Q: The target is holo-[acyl-carrier-protein] synthase from Pseudomonadota: MTILGIGTDIVEIARLAATLQRHPKRFPERILHPNELERFASQANPIAWLAKRFATKEALAKALGTGIGKEVRLQEIETTHDPRGKPLLQLHGVTLTTATAMGVTSCQLSVADERTHALAFVILVGI

The starting antibody Fv, numbered sequentially along each chain, is: VH: QVQLVQSGAEVKKPGASVKVSCKAFGYRFTDSRLHWVRQAPGQGLEWVGWIADDEGGTNYAQKFQGRVTMTRDTSISTAYMELSRLRSDDTAVYYCARLGDILDDNGIWGQGTMVTVSS VL: DIQMTQSPSSVSASVGDRVTIACRASESGSDYLNWYQQRPGKAPQLLIYALDFLASGVPSRFSGSGSGTDFTLTINSLQPEDFATYYCQQTYGKTLTFGGGTKLEIK

Modelled complex:
């Protein structure tokens, strides 16, 4: 088992709230996977939820060392949960191809938020 | 509210160095990048590099590697760009800027600093 | 690194016209494309960020669109204050690149 990369991101929740207020439909569409977009509408605290998703996507891009763009795309990075509610990462499309080409076999994720900030931490694991 | 105010125009000879300052008003330096962009007379915009605010990390365009140094002094909210071994084709207006991204709709540019390199 | 090609390099148009400016990236996949307006003798100003979001205070006659490597800025019903030079700019991780600019002139 080999650690291939780590990434962390912290984002101010108020910036997410401001951007969402200005672009209530377009902003979630630009950053969320379709499955995440479906879940977004039913969240009790949608801004904090969205901030954790955004931080996760940025942390994943940092862990891969590429940034967001050609090789890693925001909408292709999905947070899911196991039956106990533990957050999991699922990669899709070009982003999955990029991670697989680098030898990634699993992604480990931890997320947190406070009143003002959301944080995500990603570890990329391979053999 | 948020402003970037730059130092005044400079006239330099080839081979000299120039250090341009950029002072921020109305915000703290944060985990955002401050960019430097230049524009030669009658030409387009050319990215020089950026400096981050917390770890002091920098990233320079390949063209300027080895000639540019970007620094900051957070106690006075001021960033600096130093360009060495000046040539006549370094004559340009140099801007400091915060560029827009998905969470920041307020791209803020300094007023520009004319640097003239002449023999 | 990503190279940005703008076309046309200049365009003449009349008040009320619809104008489209194109920007092409050398590599696909970036959605972090910005547009800037620069009036003569002034610093550039952010017009559109992250592909299609209007910057604060920008009129709705401006719009951005595109995907992959091909991006456009559209100005519907051109106004006198819109005669300026327009630049696209891509942010790609640690680096960024500007297009060569498109000068919009009154016909």
């Amino acid at each position: 088992m080999t650690i291939l990369g780590i990434g962390t991101d912290i984002v101010e929740i108020a910036r997410l709230a401001a951007t969402l207020q200005r672009h209530p439909k377009r902003f979630p569409e630009r950053i969320l996977h379709p499955n995440e977009l479906e879940r977004f509408a039913s969240q009790a605290n949608p801004i904090a939820w969205l901030a954790k998703r955004f931080a996760t996507k940025e942390a994943l891009a940092k862990a891969l060392g590429t940034g967001i763009g050609k090789e890693v795309r925001l909408q292709e990075i999905e947070t899911t949960h196991d039956p106990r509610g533990k957050p999991l990462l699922q990669l899709h499309g070009v982003t999955l191809t990029t991670a697989t080409a680098m030898g990634v076999t699993s992604c480990q994720l931890s997320v947190a938020d406070e009143r003002t900030h959301a944080l995500a931490f990603v570890i990329l694991v391979g053999i | 509210q948020v402003q970037l105010v730059q130092s005044g125009a400079e006239v330099k000879k080839p081979g000299a160095s120039v250090k341009v300052s950029c002072k921020a008003f109305g915000y703290r330096f944060t985990d955002s990048r401050l960019h430097w962009v230049r524009q030669a007379p009658g030409q387009g915009l050319e990215w020089v590099g950026w400096i981050a605010d917390d770890e002091g990390g920098t990233n320079y365009a390949q063209k300027f590697q080895g000639r540019v140094t970007m620094t900051r002094d957070t106690s006075i909210s001021t960033a600096y760009m130093e360009l060495s071994r000046l040539r006549s084709d370094d004559t340009a207006v140099y801007y400091c800027a915060r560029l827009g991204d998905i969470l920041d709709d307020n791209g803020i540019w300094g007023q520009g600093t004319m640097v003239t390199v002449s023999s | 690194d990503i190279q940005m090609t703008q076309s046309p390099s200049s365009v003449s148009a009349s008040v009320g016209d619809r104008v489209t400016i194109a920007c092409r990236a050398s590599e696909s996949g970036s959605d972090y494309l910005n547009w800037y307006q620069q009036r003569p003798g002034k610093a550039p100003q952010l017009l559109i960020y992250a592909l299609d979001f209007l910057a604060s205070g920008v009129p709705s006659r401006f719009s951005g669109s595109g995907s992959g490597t091909d991006f456009t800025l559209t100005i519907n019903s051109l106004q006198p204050e819109d005669f300026a030079t327009y630049y696209c700019q891509q942010t790609y991780g640690k680096t960024l690149t500007f297009g060569g600019g498109t000068k919009l002139e009154i016909k």

All structures and outcomes here are computed predictions rather than measurements, and real binding may differ.

Light-chain S30 touches target G69, Y49 hydrogen-bonds to target H23, D52 forms salt bridges with target R26 and R30, and Y92 grazes target G69 and K70. Would S30K+Y49F+D52Y+Y92L strengthen binding?

A: No, predicted binding would weaken sharply instead. No reliable pose emerges. Losing the salt bridges may contribute, but the four substitutions cannot be separated.

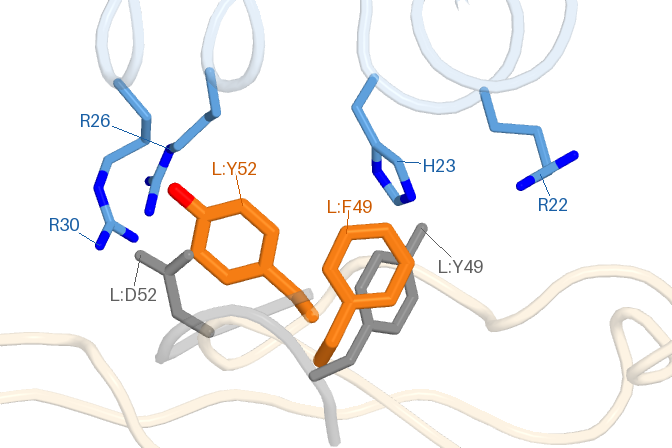
Light-chain D52Y+Y49F with target R22, H23, R26 and R30, showing old side chains in gray, new ones in orange and target residues in blue. In every panel, a dashed line is a polar contact in that particular model; only those that persist from model to model count as bonds in the text.

Q: Light-chain S28 brushes target K70 and R73. Is binding impaired by light-chain S28T+D52F, which also replaces the salt-bridging aspartate?

A: Yes, severely, according to the prediction, and the antibody's placement is uncertain. Phenylalanine cannot balance the two arginines' charge, a plausible cause.

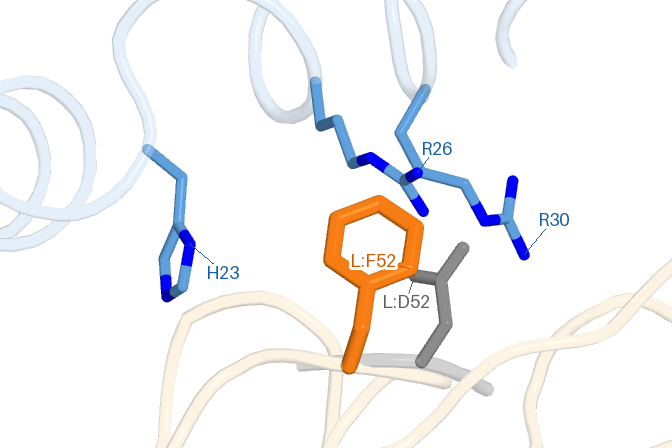
Light-chain D52F with target H23, R26 and R30.

Q: Heavy-chain L103, in CDR-H3, rests against target R15, L16, T19, F27 and F54. Does L103W improve recognition?

A: No, predicted recognition worsens. Tryptophan keeps most of those neighbors, with a backbone hydrogen bond to target T19, but heavy-chain I102 loses target F27 and light-chain D31 loses its hydrogen bond to target R30. The larger ring may displace nearby loops.

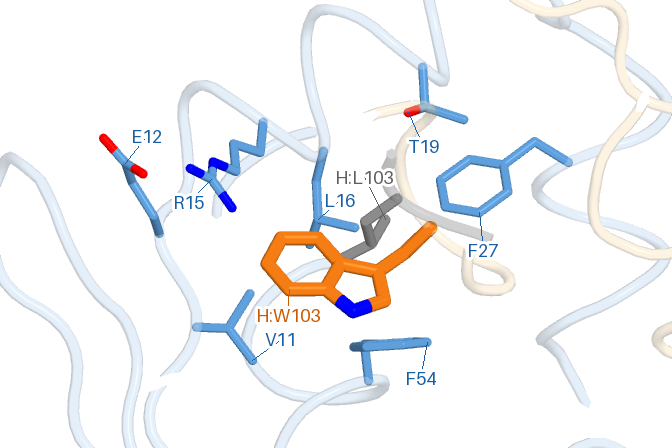
Heavy-chain L103W with target R15, L16, T19, F27 and F54.

Q: Heavy-chain D101 has no steady target contact, while light-chain D52 pairs with the two arginines. Say whether heavy-chain D101S + light-chain D52L raises binding.

A: It doesn't; it greatly lowers predicted binding, leaving no dependable pose. Suspicion again falls on the lost salt bridges, which leucine cannot form.

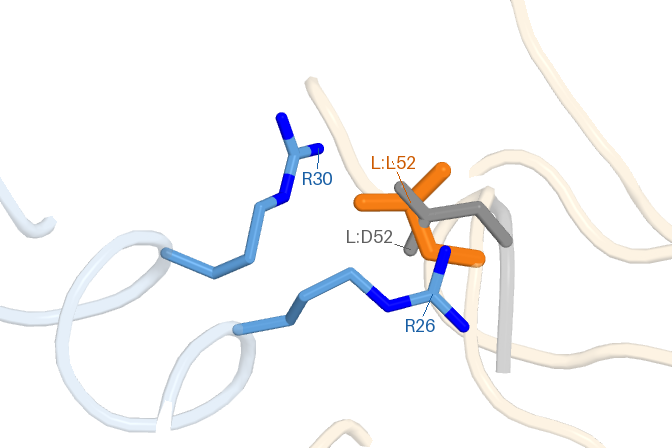
Light-chain D52L with target R26 and R30.

Q: Heavy-chain I102 sits against hydrophobic target residues F27, I31 and F54. If the binder carried I102L, would binding get stronger?

A: No, it is expected to stay about the same. Leucine keeps only F27 of those three, suggesting that isoleucine's exact fit is dispensable. The starting sequence remains the working design.

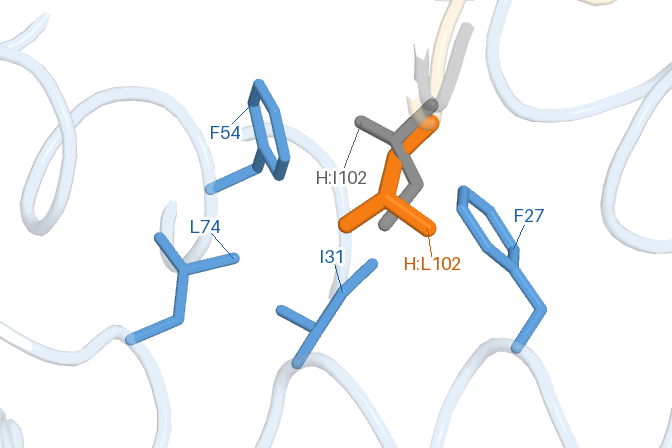
Heavy-chain I102L with target F27, I31, F54 and L74.

Q: Light-chain F53 lies against target H23, R26, F27 and R30, and light-chain G93 skims target T66, G67 and I68. Is binding impaired by F53T+G93Q?

A: Yes, modelled binding is greatly impaired, with no trustworthy pose. Threonine may be too small and polar for that helical surface, or replacing glycine may strain CDR-L3.

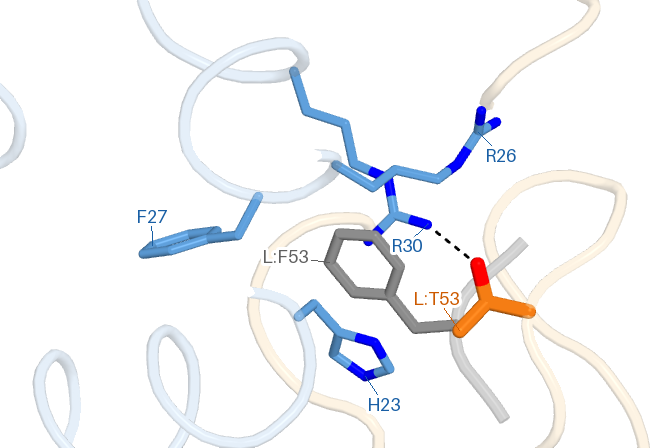
Light-chain F53T with target H23, R26, F27 and R30.

Q: Light-chain D31 makes a backbone hydrogen bond to target R30, which light-chain L51 and F53 also touch. Heavy-chain I102 meets the hydrophobic patch. Does heavy-chain I102L + light-chain D31Y+L51A+F53M improve recognition?

A: Yes, predicted recognition improves, and this becomes the working design. Light-chain Y31 lies against target R30 and Q75, and light-chain M53 keeps target H23, R26 and F27. Light-chain A51 has no steady contact, and heavy-chain L102 only grazes the target. Elsewhere, heavy-chain D31 and D104 gain salt bridges to target K62 and R22 respectively, while heavy-chain D105 lets go of R22. Since I102L alone is neutral, the light-chain substitutions probably help the interface resettle, though none can be singled out.

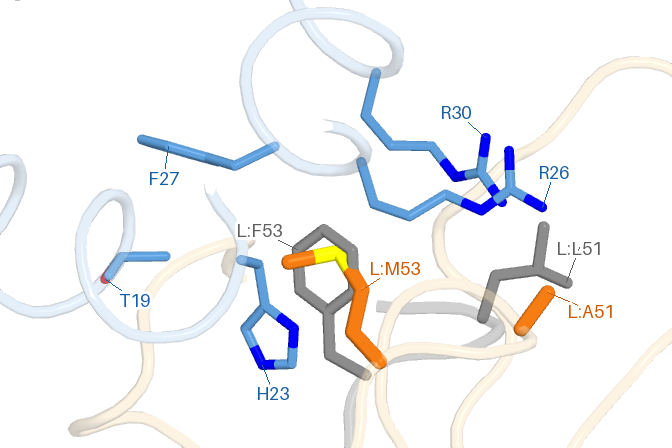
Light-chain F53M+L51A with target T19, H23, R26, F27 and R30.

Q: Heavy-chain D101 now forms a salt bridge with target R15. Say whether D101R raises binding.

A: It does in the prediction, and D101R joins the working design. The arginine reaches target I68, while heavy-chain T30 and L102 gain contact with target I10 and R30 respectively. The long side chain may supply packing that outweighs the lost salt bridges to target R15 and K62.

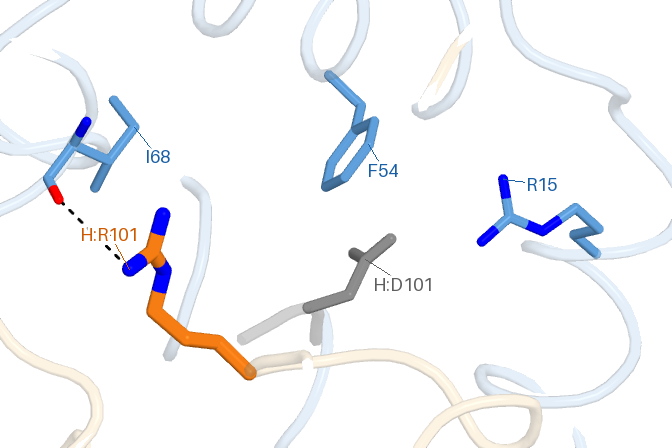
Heavy-chain D101R with target R15, F54 and I68.

Q: Heavy-chain L102 and light-chain Y31 touch target R30, the tyrosine also hydrogen-bonding to its backbone. Light-chain Y49 brushes target T19 and H23, and light-chain S56 meets target R22. Would heavy-chain L102V + light-chain Y31F+Y49W+S56D make binding stronger?

A: No, it is predicted to weaken instead. Valine contacts target L74, tryptophan meets target T19 and F27, and aspartate stays beside target R22. Phenylalanine still touches target R30 but loses the hydrogen bond. Its missing hydroxyl is one possible cause among several.

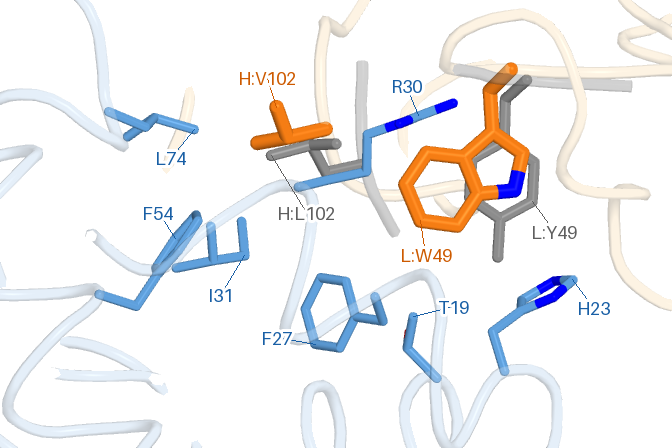
Heavy-chain L102V + light-chain Y49W with target T19, H23, F27, R30 and L74.

Q: Light-chain D52 still pairs with target R26 and R30, and light-chain S56 touches target R22. Is binding impaired by D52Q+S56D?

A: Yes, predicted binding falls steeply, and no convincing pose remains. Glutamine can hydrogen-bond but is uncharged, suggesting that polarity alone is insufficient here, although S56D could share the blame.

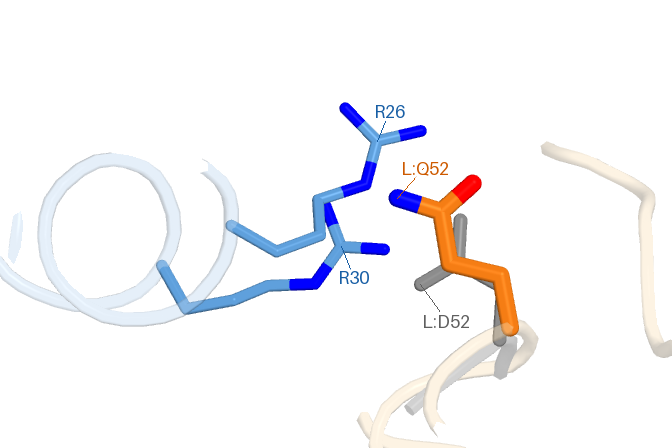
Light-chain D52Q laid onto the working design's pose, with target R26 and R30.

Q: Heavy-chain T30 touches target I10. Does heavy-chain T30E + light-chain D52W, replacing that same arginine partner, confer better recognition?

A: No, modelled recognition becomes much worse. Glutamate keeps target I10 and adds a salt bridge to target R15. Tryptophan lies against target R26 and R30 without pairing their charges, and heavy-chain R101 leaves target I68, gaining a salt bridge to target D9 but approaching the like-charged R15. The new contacts apparently cannot offset the losses.

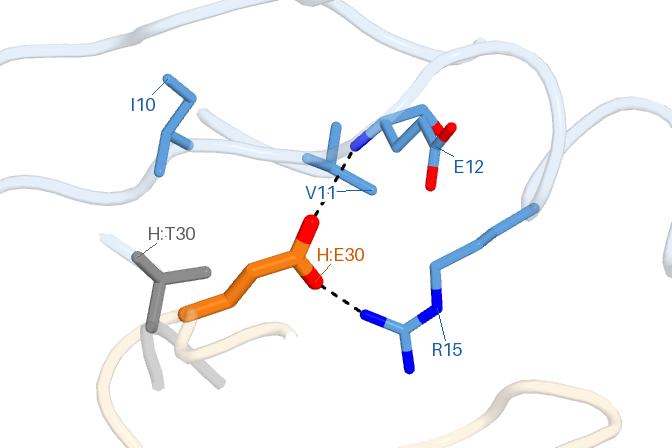
Heavy-chain T30E with target I10, V11, E12 and R15.

Q: In CDR-L1, light-chain S30 currently has no steady contact, and Y32 touches target I68. Say whether S30G+Y32D raises binding.

A: It does raise predicted binding, and this mutant becomes the working design. Aspartate forms a salt bridge with target R73, while light-chain Y92 gains contact with R73 and a backbone-to-backbone hydrogen bond with target K70. An acid plausibly suits this basic loop. Glycine makes no steady contact but might help CDR-L1 adjust.

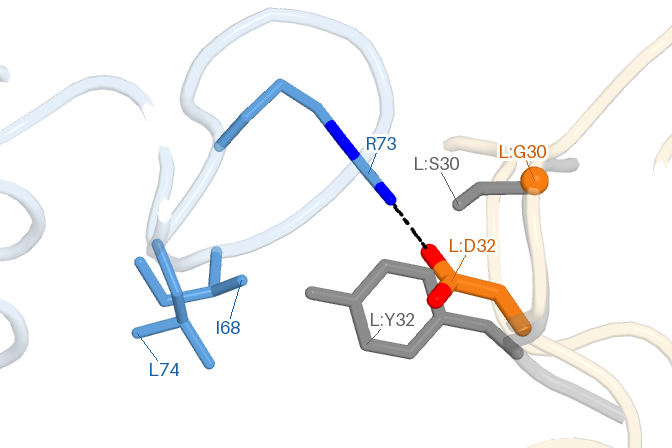
Light-chain S30G+Y32D with target I68, R73 and L74.

Q: Heavy-chain L103 nestles against target L16, F27 and F54. Heavy-chain D104 has a backbone hydrogen bond to target T19 and a salt bridge to target R22. With L103I+D104S, would binding get stronger?

A: No, it is expected to weaken. Isoleucine loses target L16, serine has no steady contact, and heavy-chain D105 loses its salt bridge to target R15. Both poorer shape matching and lost charge could contribute.

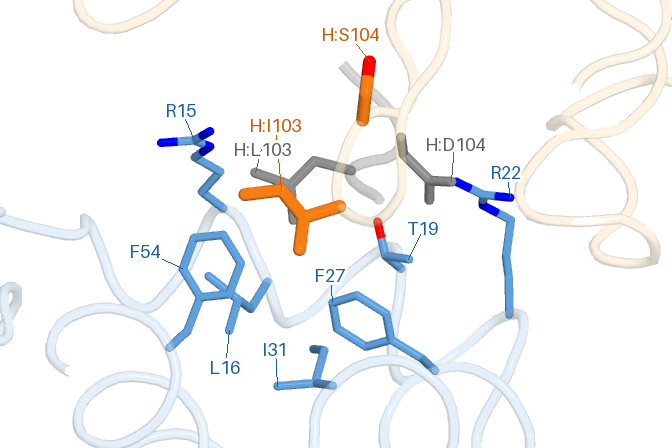
Heavy-chain L103I+D104S with target R15, L16, T19, R22, F27 and F54.

Q: Light-chain M53 contacts target H23, R26 and F27, and light-chain Y92 lies along target K70 and R73. Is binding impaired by M53F+Y92V?

A: Yes, the predicted loss is large. Phenylalanine adds contact with target R30, while valine keeps the backbone bond to target K70 but loses R73. CDR-H3 also loses packing against target R15, T19 and I68. Since the starting design accommodates phenylalanine, the missing tyrosine ring is a reasonable suspect, but neither substitution is isolated.

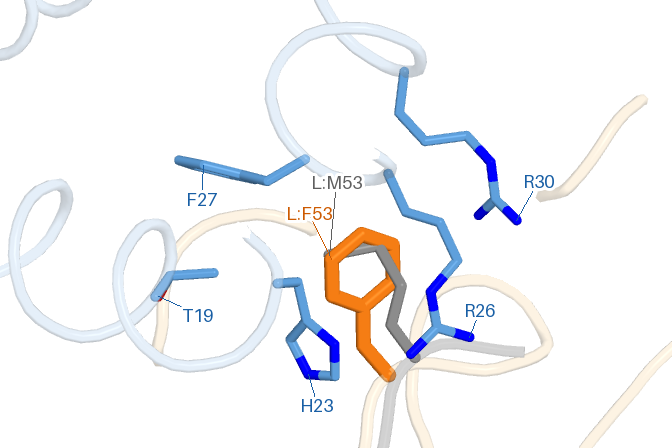
Light-chain M53F with target T19, H23, R26, F27 and R30.

Q: Which design comes out best overall?

A: The working design carrying heavy-chain D101R+I102L and light-chain S30G+D31Y+Y32D+L51A+F53M. It is predicted to bind far better than the start, with a confidently modelled interface: VH: QVQLVQSGAEVKKPGASVKVSCKAFGYRFTDSRLHWVRQAPGQGLEWVGWIADDEGGTNYAQKFQGRVTMTRDTSISTAYMELSRLRSDDTAVYYCARLGRLLDDNGIWGQGTMVTVSS VL: DIQMTQSPSSVSASVGDRVTIACRASESGGYDLNWYQQRPGKAPQLLIYAADMLASGVPSRFSGSGSGTDFTLTINSLQPEDFATYYCQQTYGKTLTFGGGTKLEIK

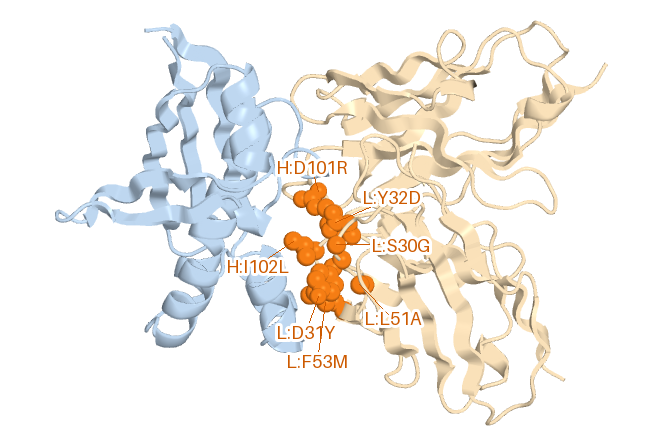
The final complex, with the target in pale blue, the binder in pale orange and side chains that differ from the start as orange spheres.

Q: What does this target want from a binder?

A: The predictions favor a hydrophobic center surrounded by acids that meet the target's basic residues. Heavy-chain L103 fits target L16, F27 and F54, while light-chain M53 and Y31 cover the surface around target F27 and R30. Light-chain D52 pairs with target R26 and R30, light-chain D32 and E27 with target R73 and K70, and heavy-chain D104 and D105 with target R22 and R15. Heavy-chain position 101 instead favors arginine, which in the final model touches target I68 and pairs with target E58. Light-chain Y92 lays an aromatic ring along the basic loop.

They argue most consistently against replacing light-chain D52: every mutant lacking it fares far worse, though each carries other substitutions. Tryptophan at heavy-chain 103 is also disfavored. Less certainly, they advise against removing the charge of heavy-chain D104, putting a small polar residue at light-chain 53, or trading light-chain Y92 for an aliphatic side chain.